The binder, a nanobody, covers a largely helical surface of the ribosome assembly RNA-binding protein YhbY. Hydrophobic side chains form a patch there, bordered by several acidic residues and adjoining loops.

Target sequence: MYESKLRSKQRATLRGVAMKLDPILHIGKGGVIDTVIKQADDVLTARELIKVKVLENCEYDSREVANILSDTLQCEVIQVIGSRIVLYRRNPEKGQYDDYL

Starting nanobody: EVQLVESGGGLVQPGRSLTLSCAASGFTSRYKLMGWYRQAPGKQRELVALISDKYKRYADSVKGRFTISRDNAKNSIYLQMNSLRPEDTALYYCAKYEAKRFGGKNRFYDYWGQGTQVTVSS

Structure prediction before any mutation:
């Protein structure tokens, strides 16, 4: 189980930044399989803050997908609204959002 | 009903290797996430390694030295620990994450073994 490292204010700030993001990853019928996990890991490493869309044909709902990805990738779940999930994980080599936190 | 049994701990000299095993039984979920955590005296429990189906993730402190693997036929995961250091001394726990469906929703649970002691001492 991943334990959050962010305070409520920090999470609120990242939610605000994430409002303008388009989903970079879609999760559908296959669910959260290893290929999806690898894709999510790669984009989290590259961008640190990403939006994911859970398609209607996925056997898991958005909160369930968020839990699976957070546990597996050791990342923060910033927001779950409708079919969309916002994830955050700091990359020590980038710290792209450090000034916001 | 559900059980996680760790084995393979022991006392070893720095630079040596150990293999930990964790046998899982009584689990029925398709959710395959398992892992190894460790806790040294007076410290918080920390992640060592995670494995989903074939996807693996390691703590920075053990990358290149430790390897997690899975044998689906035996419902077991393993931790190969090479180049052991005194700071690897800890109680090592196997963990399994489970998703159980209630009323069309999944609830997620953590299950833990009792741990196996690894002591690295010169």

In the starting design, CDR2 lies against target D34, I37 and D41, CDR3 against target Y60, E64, N67 and I68, and CDR1 reaches target E59, I68 and T72. Numbering is sequential along each chain rather than by an antibody scheme, and every replacement is in the binder. All structures and binding outcomes described here come from computational prediction, and none is measured.

## Mutant 1

The first mutant is Y31→Q + F108→Y + D110→V. Originally, Y31 rests on target I68, F108 on target E64, N67 and I68, and D110 on target M1. The calculation favors the mutant, which becomes the best design so far.

The pose shifts. Y108 lies against target Y60, E64 and I68 and hydrogen-bonds to the backbone of V32, a target residue that Q31 only grazes. V110 has no stable contact. The new hydrogen bond and one less negative charge near an acidic surface may both help, but neither is isolated.

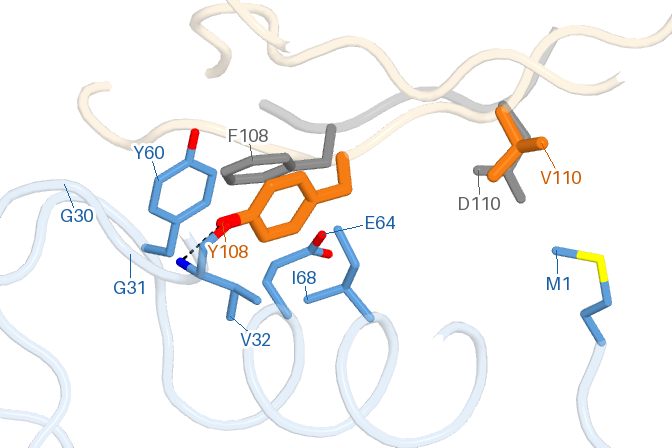
F108→Y and D110→V near target M1, V32, Y60, E64 and I68, with the old binder laid onto the new pose (old side chains gray, new orange, target blue). Here and below, any dashes link polar atoms that lie close in one sampled model; the text counts only contacts that most of the models share.

## Mutant 2

S52→A + Y97→H + N106→I alters a hydrogen bond to target D34, a contact with target I68, and bonding and packing at target E59 and Y60, respectively. It is strongly disfavored.

A52 hardly reaches the target, H97 leans on target D71, and I106 keeps the packing without the hydrogen bonds to target E59. Losing polar anchors in two loops at once may be the cause.

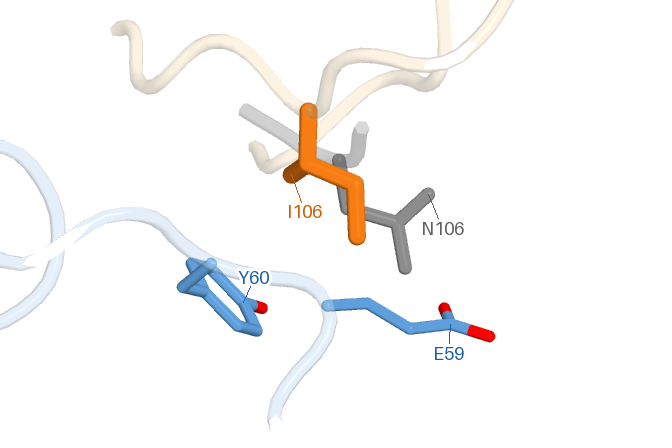
N106→I beside target E59 and Y60.

## Mutant 3

K105→R + N106→R + Y108→F replaces residues that hydrogen-bond to the target's C58 backbone, E59 and V32 backbone, respectively. The calculation disfavors it.

R106 gains a salt bridge to target E59, but R105 only skims the surface and F108 lacks the hydroxyl that reached target V32. In this combination, the losses seem to outweigh the added charge pair.

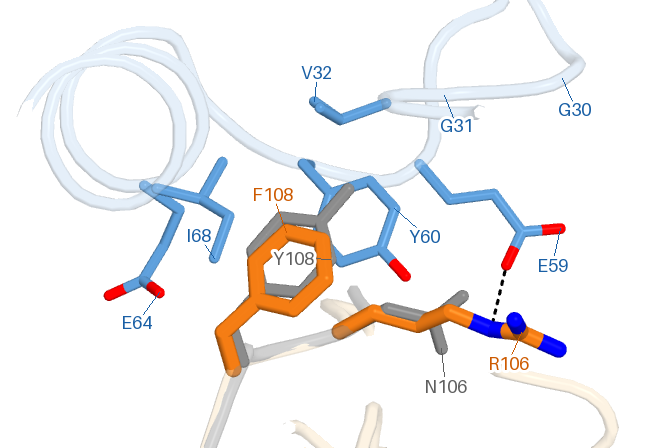
Y108→F and N106→R with target V32, E59, Y60, E64 and I68.

## Mutant 4

Next is Y55→W + F102→V + R107→K. Y55 contacts target I37 and K38 and hydrogen-bonds to target D41, F102 has no regular partner, and R107 touches target E64. The mutant is neither favored nor disfavored, and is not kept.

In a shifted pose, W55 lies on target D34 and K38, while binder framework residue Y37 picks up target T72 and Q74. These contacts may offset those lost, including the bond to target D41.

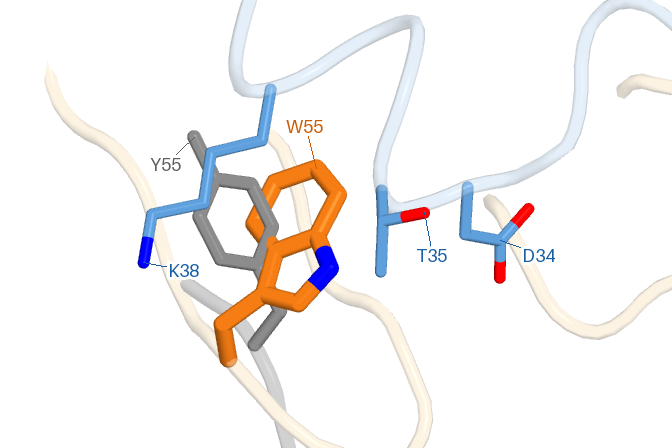
Y55→W near target D34 and K38, with the old binder laid onto the new pose.

## Mutant 5

In R30→S + K56→I + A99→L + N106→Y, the first two positions start without lasting contacts. A99 touches target Y60, and N106 holds target E59 and Y60. This set is disfavored.

L99 and Y106 keep the same partners, but the backbone pairing with target E59 disappears, as do the bonds from binder R57 and Y108 to the target backbone. The larger side chains may lift the binder slightly out of register.

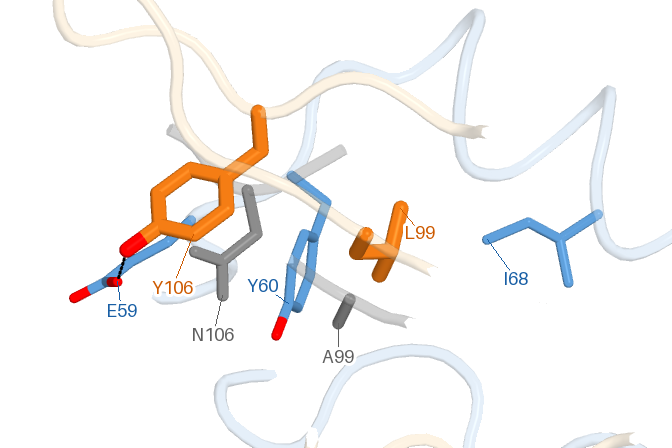
N106→Y and A99→L with target E59, Y60 and I68.

## Mutant 6

S52→L + Y55→F + N106→Y replaces side chains that hydrogen-bond to target D34, D41 and E59, respectively. The calculation has no clear preference, so mutant 1 stays in place.

L52 settles against target I33, D34 and I37, F55 keeps target I37, and Y106 retains the backbone pairing with target E59. Added nonpolar contact plausibly compensates for the lost side-chain bonds.

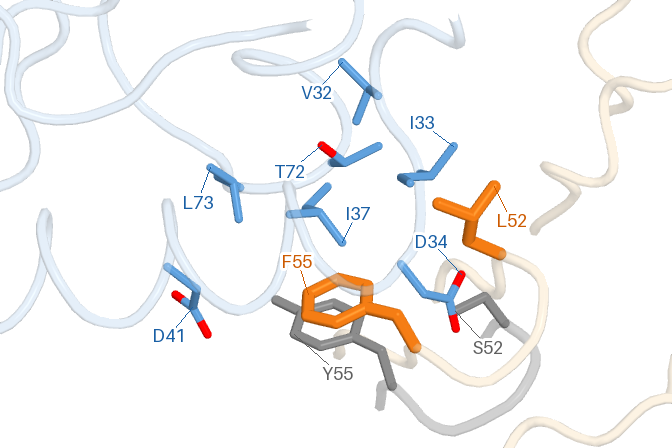
Y55→F and S52→L near target I33, D34, I37 and D41.

## Mutant 7

Y97→F + A99→Y + N106→Y + Y108→F changes CDR3 residues that together cover target V32, E59, Y60, E64 and I68. The calculation strongly disfavors the result.

No reliable pose emerges, so contacts cannot explain it. Crowding of several rings around target Y60 is one possibility.

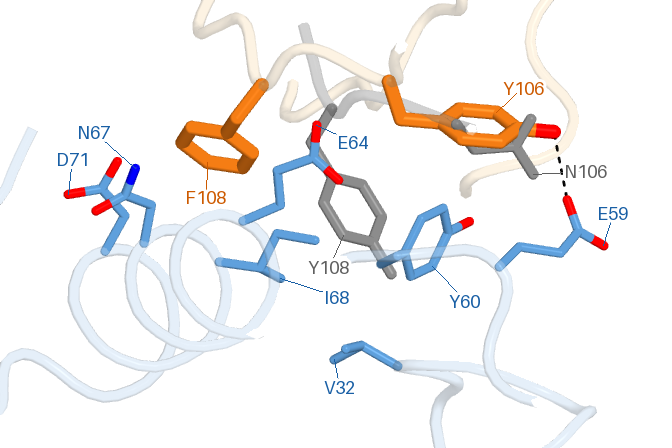
Y108→F and N106→Y with target V32, E59, Y60, E64 and I68.

## Mutant 8

L50→G + R57→Y + Y97→L + Y108→I spans two loops. L50 touches target T72, R57 forms a salt bridge with target D41, and both tyrosines lie on target I68. The mutant is heavily disfavored.

The binder cannot be placed with confidence. Removing a charge pair along with much of the existing packing probably leaves too little support.

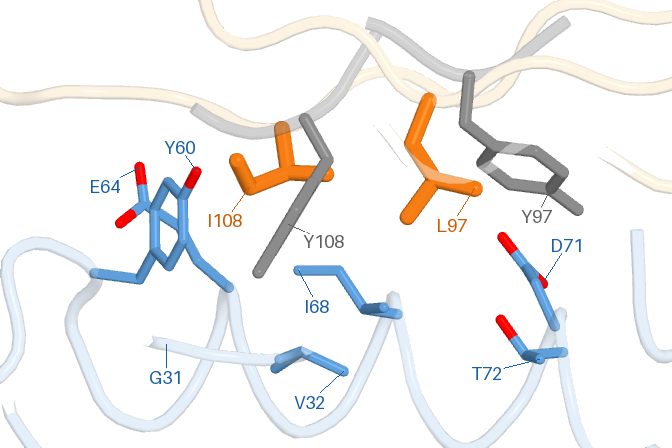
Y108→I and Y97→L with target Y60, E64, I68 and D71.

## Mutant 9

L33→Y + S52→H + Y55→E + R57→A affects L33's packing on target I37 and T72, S52's bond to target D34, and the two residues bonded to target D41. It is disfavored by a wide margin.

Again the pose is uncertain. A glutamate near target D41, with the neighboring arginine gone, would be expected to turn attraction into repulsion.

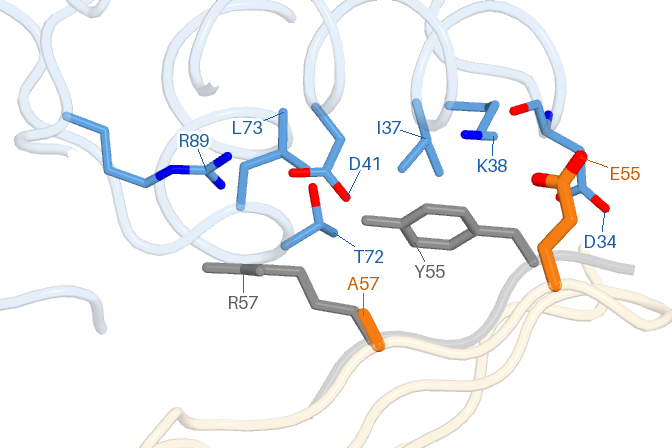
R57→A and Y55→E near target I37, D41 and L73, with the mutant laid onto the earlier pose.

## Mutant 10

R30→S + A99→L + N106→V + V110→D combines two positions lacking steady contacts, 30 and 110, with A99 on target Y60 and N106 on target E59 and Y60. The calculation disfavors it.

L99 and V106 touch target Y60, and D110 returns to target M1, but position 106 loses target E59. That loss or the restored negative charge could be responsible.

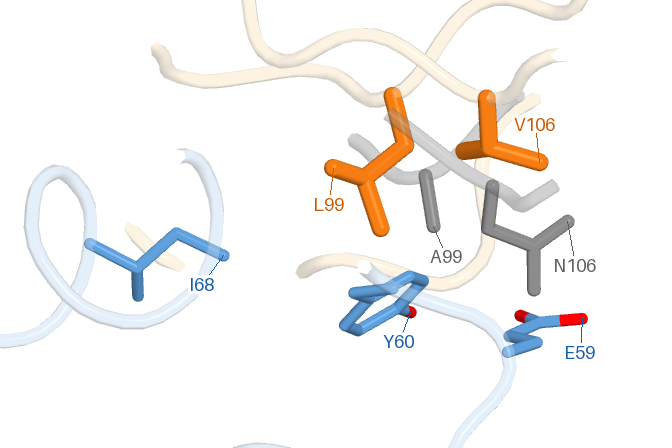
N106→V and A99→L beside target E59, Y60 and I68.

## Mutant 11

Before Q31→Y + N106→K + Y108→F, Q31 grazes target V32, Y108 bonds to that residue's backbone, and N106 bonds to target E59. The mutant is favored and becomes the best design so far.

K106 adds a salt bridge to target E59 while keeping the backbone pairing. F108 retains its packing, and Y31 takes over the bond to target V32. That handover may explain the contrast with mutant 3, which also has F108 and a positive residue at 106, although it changes binder K105 too.

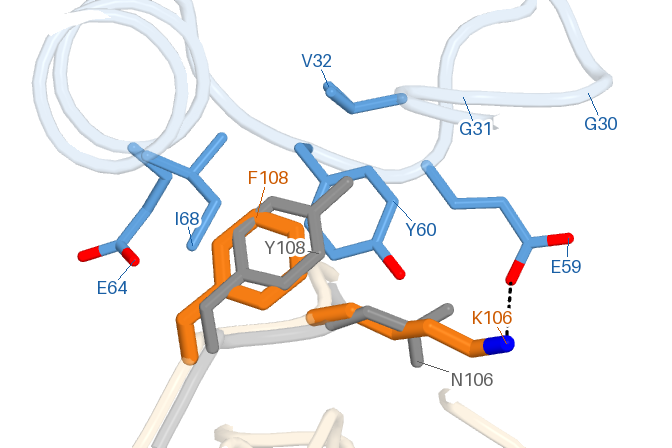
Y108→F and N106→K with target V32, E59, Y60, E64 and I68.

## Mutant 12

Y31→F + Y55→F + F108→Y redistributes hydroxyl groups on mutant 11. Y31 bonds to the target's V32 backbone and Y55 to target D41, while F108 covers target Y60, E64 and I68. The change is disfavored.

Y108 now bonds to target V32, which F31 scarcely reaches. F55 touches target D41 without a hydrogen bond. That loss may count here because, unlike mutant 6, this binder has no added packing from L52.

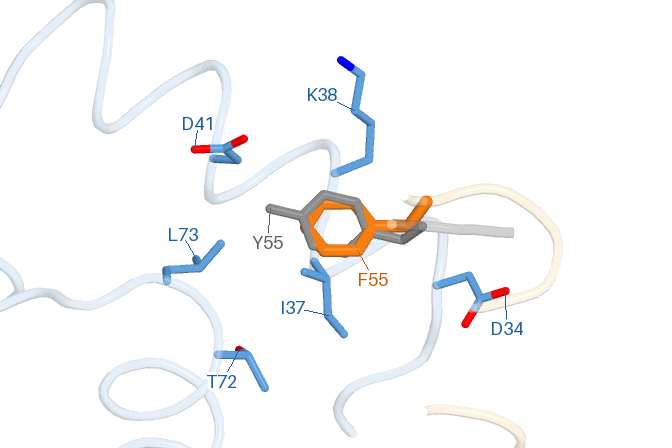
Y55→F among target I37, K38, D41 and L73.

## Mutant 13

S52→L + F102→A + K106→G + F108→Y involves S52's bond to target D34, K106's salt bridge to target E59, F108's packing around target I68, and the unengaged F102. The calculation disfavors this combination.

L52 reaches only target I33, G106 keeps just the backbone pairing, and Y108 sits much as F108 does. Since L52 and Y108 are tolerated elsewhere, removal of the lysine side chain is a plausible cause.

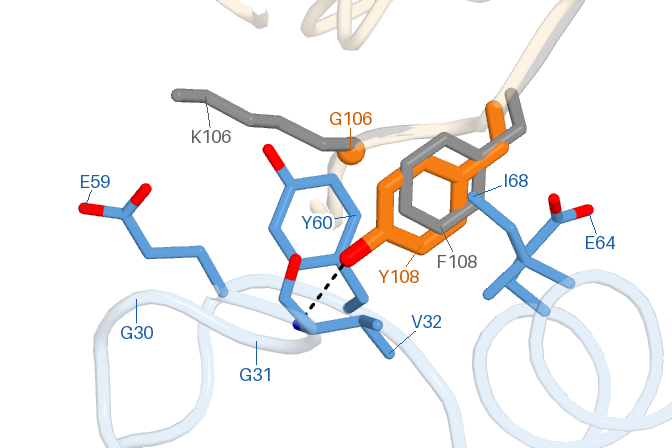
F108→Y and K106→G with target E59, Y60, E64 and I68.

## Mutant 14

D53→K + R107→G + F108→W starts from D53 close to the like-charged target D34, R107 on target E64, and F108 on target Y60, E64 and I68. It is strongly disfavored.

K53 removes the repulsion but forms no salt bridge. W108 moves toward target N67 and D71, leaving target Y60 and E64, while G107 meets that glutamate only through its backbone. A bulkier ring beside a flexible glycine may unsettle CDR3.

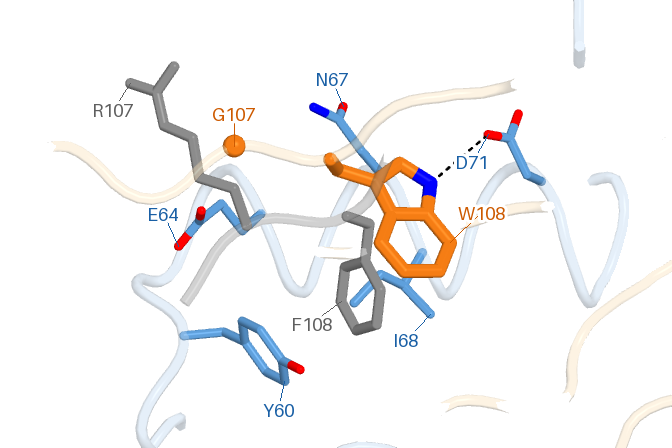
F108→W and R107→G with target Y60, E64, N67, I68 and D71.

## Mutant 15

L50→T + Y55→V + K106→I replaces the contact with target T72, the ring on target I37, K38 and D41, and the salt bridge to target E59. The calculation disfavors it sharply.

There is no dependable pose to inspect. Weakening the CDR2 and CDR3 anchors together is a likely explanation.

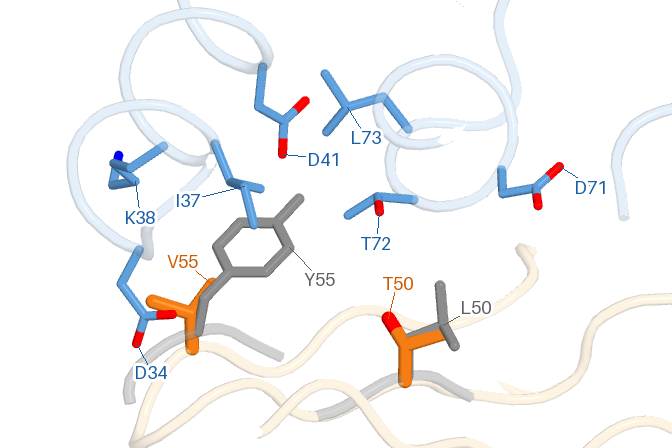
Y55→V and L50→T near target I37, D41 and T72, with the mutant laid onto the earlier pose.

## Mutant 16

In Y31→W + L50→V + S52→L + R57→H, the outgoing residues engage target V32, T72, D34 and D41, respectively. The mutant is disfavored.

W31 rests on target V32, L52 on target I33, D34 and I37, and H57 on target L73, while V50 nearly loses target T72. Packing apparently does not repay the lost hydrogen bonds and the salt bridge to target D41.

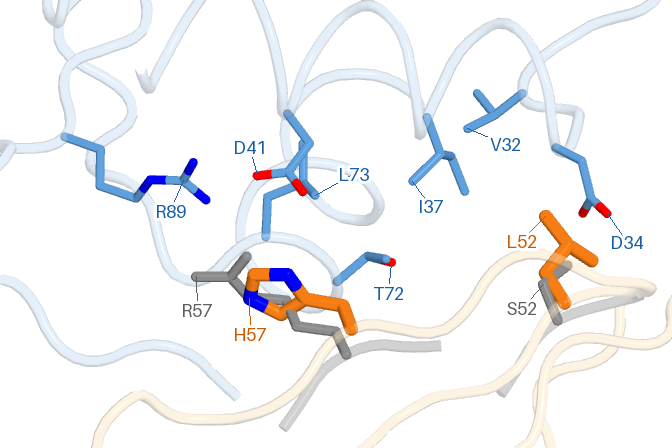
R57→H and S52→L with target D34, I37, D41 and L73.

## Mutant 17

S52→Y + Y97→Q + K106→N + F108→T changes both CDR2 and CDR3. S52 bonds to target D34, Y97 contacts target I68 and D71, K106 pairs with target E59, and F108 covers target Y60, E64 and I68. The calculation favors the mutant, and it is kept.

The pose shifts. Y52 spans target V32, I37, I68 and T72 and bonds to the V32 backbone. Q97 hydrogen-bonds to target D71 and the N67 backbone, and T108 also bonds to target N67, while N106 only brushes target E64. Binder R30 takes over the salt bridge to target E59, and binder Y31 engages target Y60 and E64. Y52 probably fills the hydrophobic patch, allowing smaller polar CDR3 residues to serve its edge, though no replacement is tested alone.

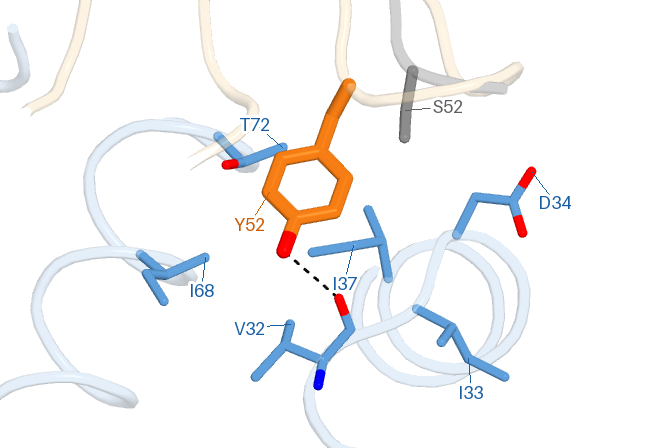
S52→Y among target V32, I37, I68 and T72.

## The overall best design

Mutant 17 is the best overall. It is strongly favored over the start, and its interface is predicted with confidence. The net difference is S52→Y + Y97→Q + F108→T + D110→V.

Final sequence: EVQLVESGGGLVQPGRSLTLSCAASGFTSRYKLMGWYRQAPGKQRELVALIYDKYKRYADSVKGRFTISRDNAKNSIYLQMNSLRPEDTALYYCAKQEAKRFGGKNRTYVYWGQGTQVTVSS

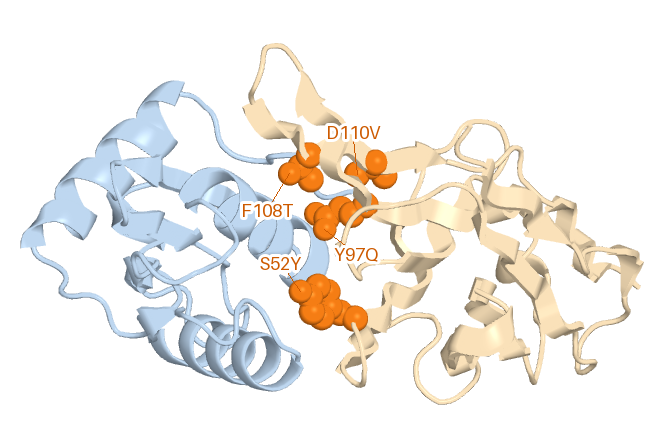
The final complex, with the target pale blue, the binder pale orange and side chains that differ from the start as orange spheres.

The predictions favor a binder that covers target V32, I37, I68 and T72 with aromatic and aliphatic side chains while bonding to the acidic rim. Tyrosines at binder positions 31, 52 and 55 combine packing with hydrogen bonds, supported by leucines at 33 and 50. Every favored mutant offers a tyrosine hydroxyl to the target's V32 backbone, from position 108, 31 or 52. Binder R57 suits target D41, and a positive side chain at 30 or 106, depending on the pose, suits target E59. With Y52 present, polar Q97 and T108 fit target N67 and D71.

The combinations to avoid, as computed, are those that shorten binder L50 while giving up the ring at 55 or the charge at 57, put an acid opposite target D41, introduce glycine at 106 or 107, or drop several hydrogen bonds without compensation. Because all replacements come in groups, these preferences are firmer for combinations than for single residues.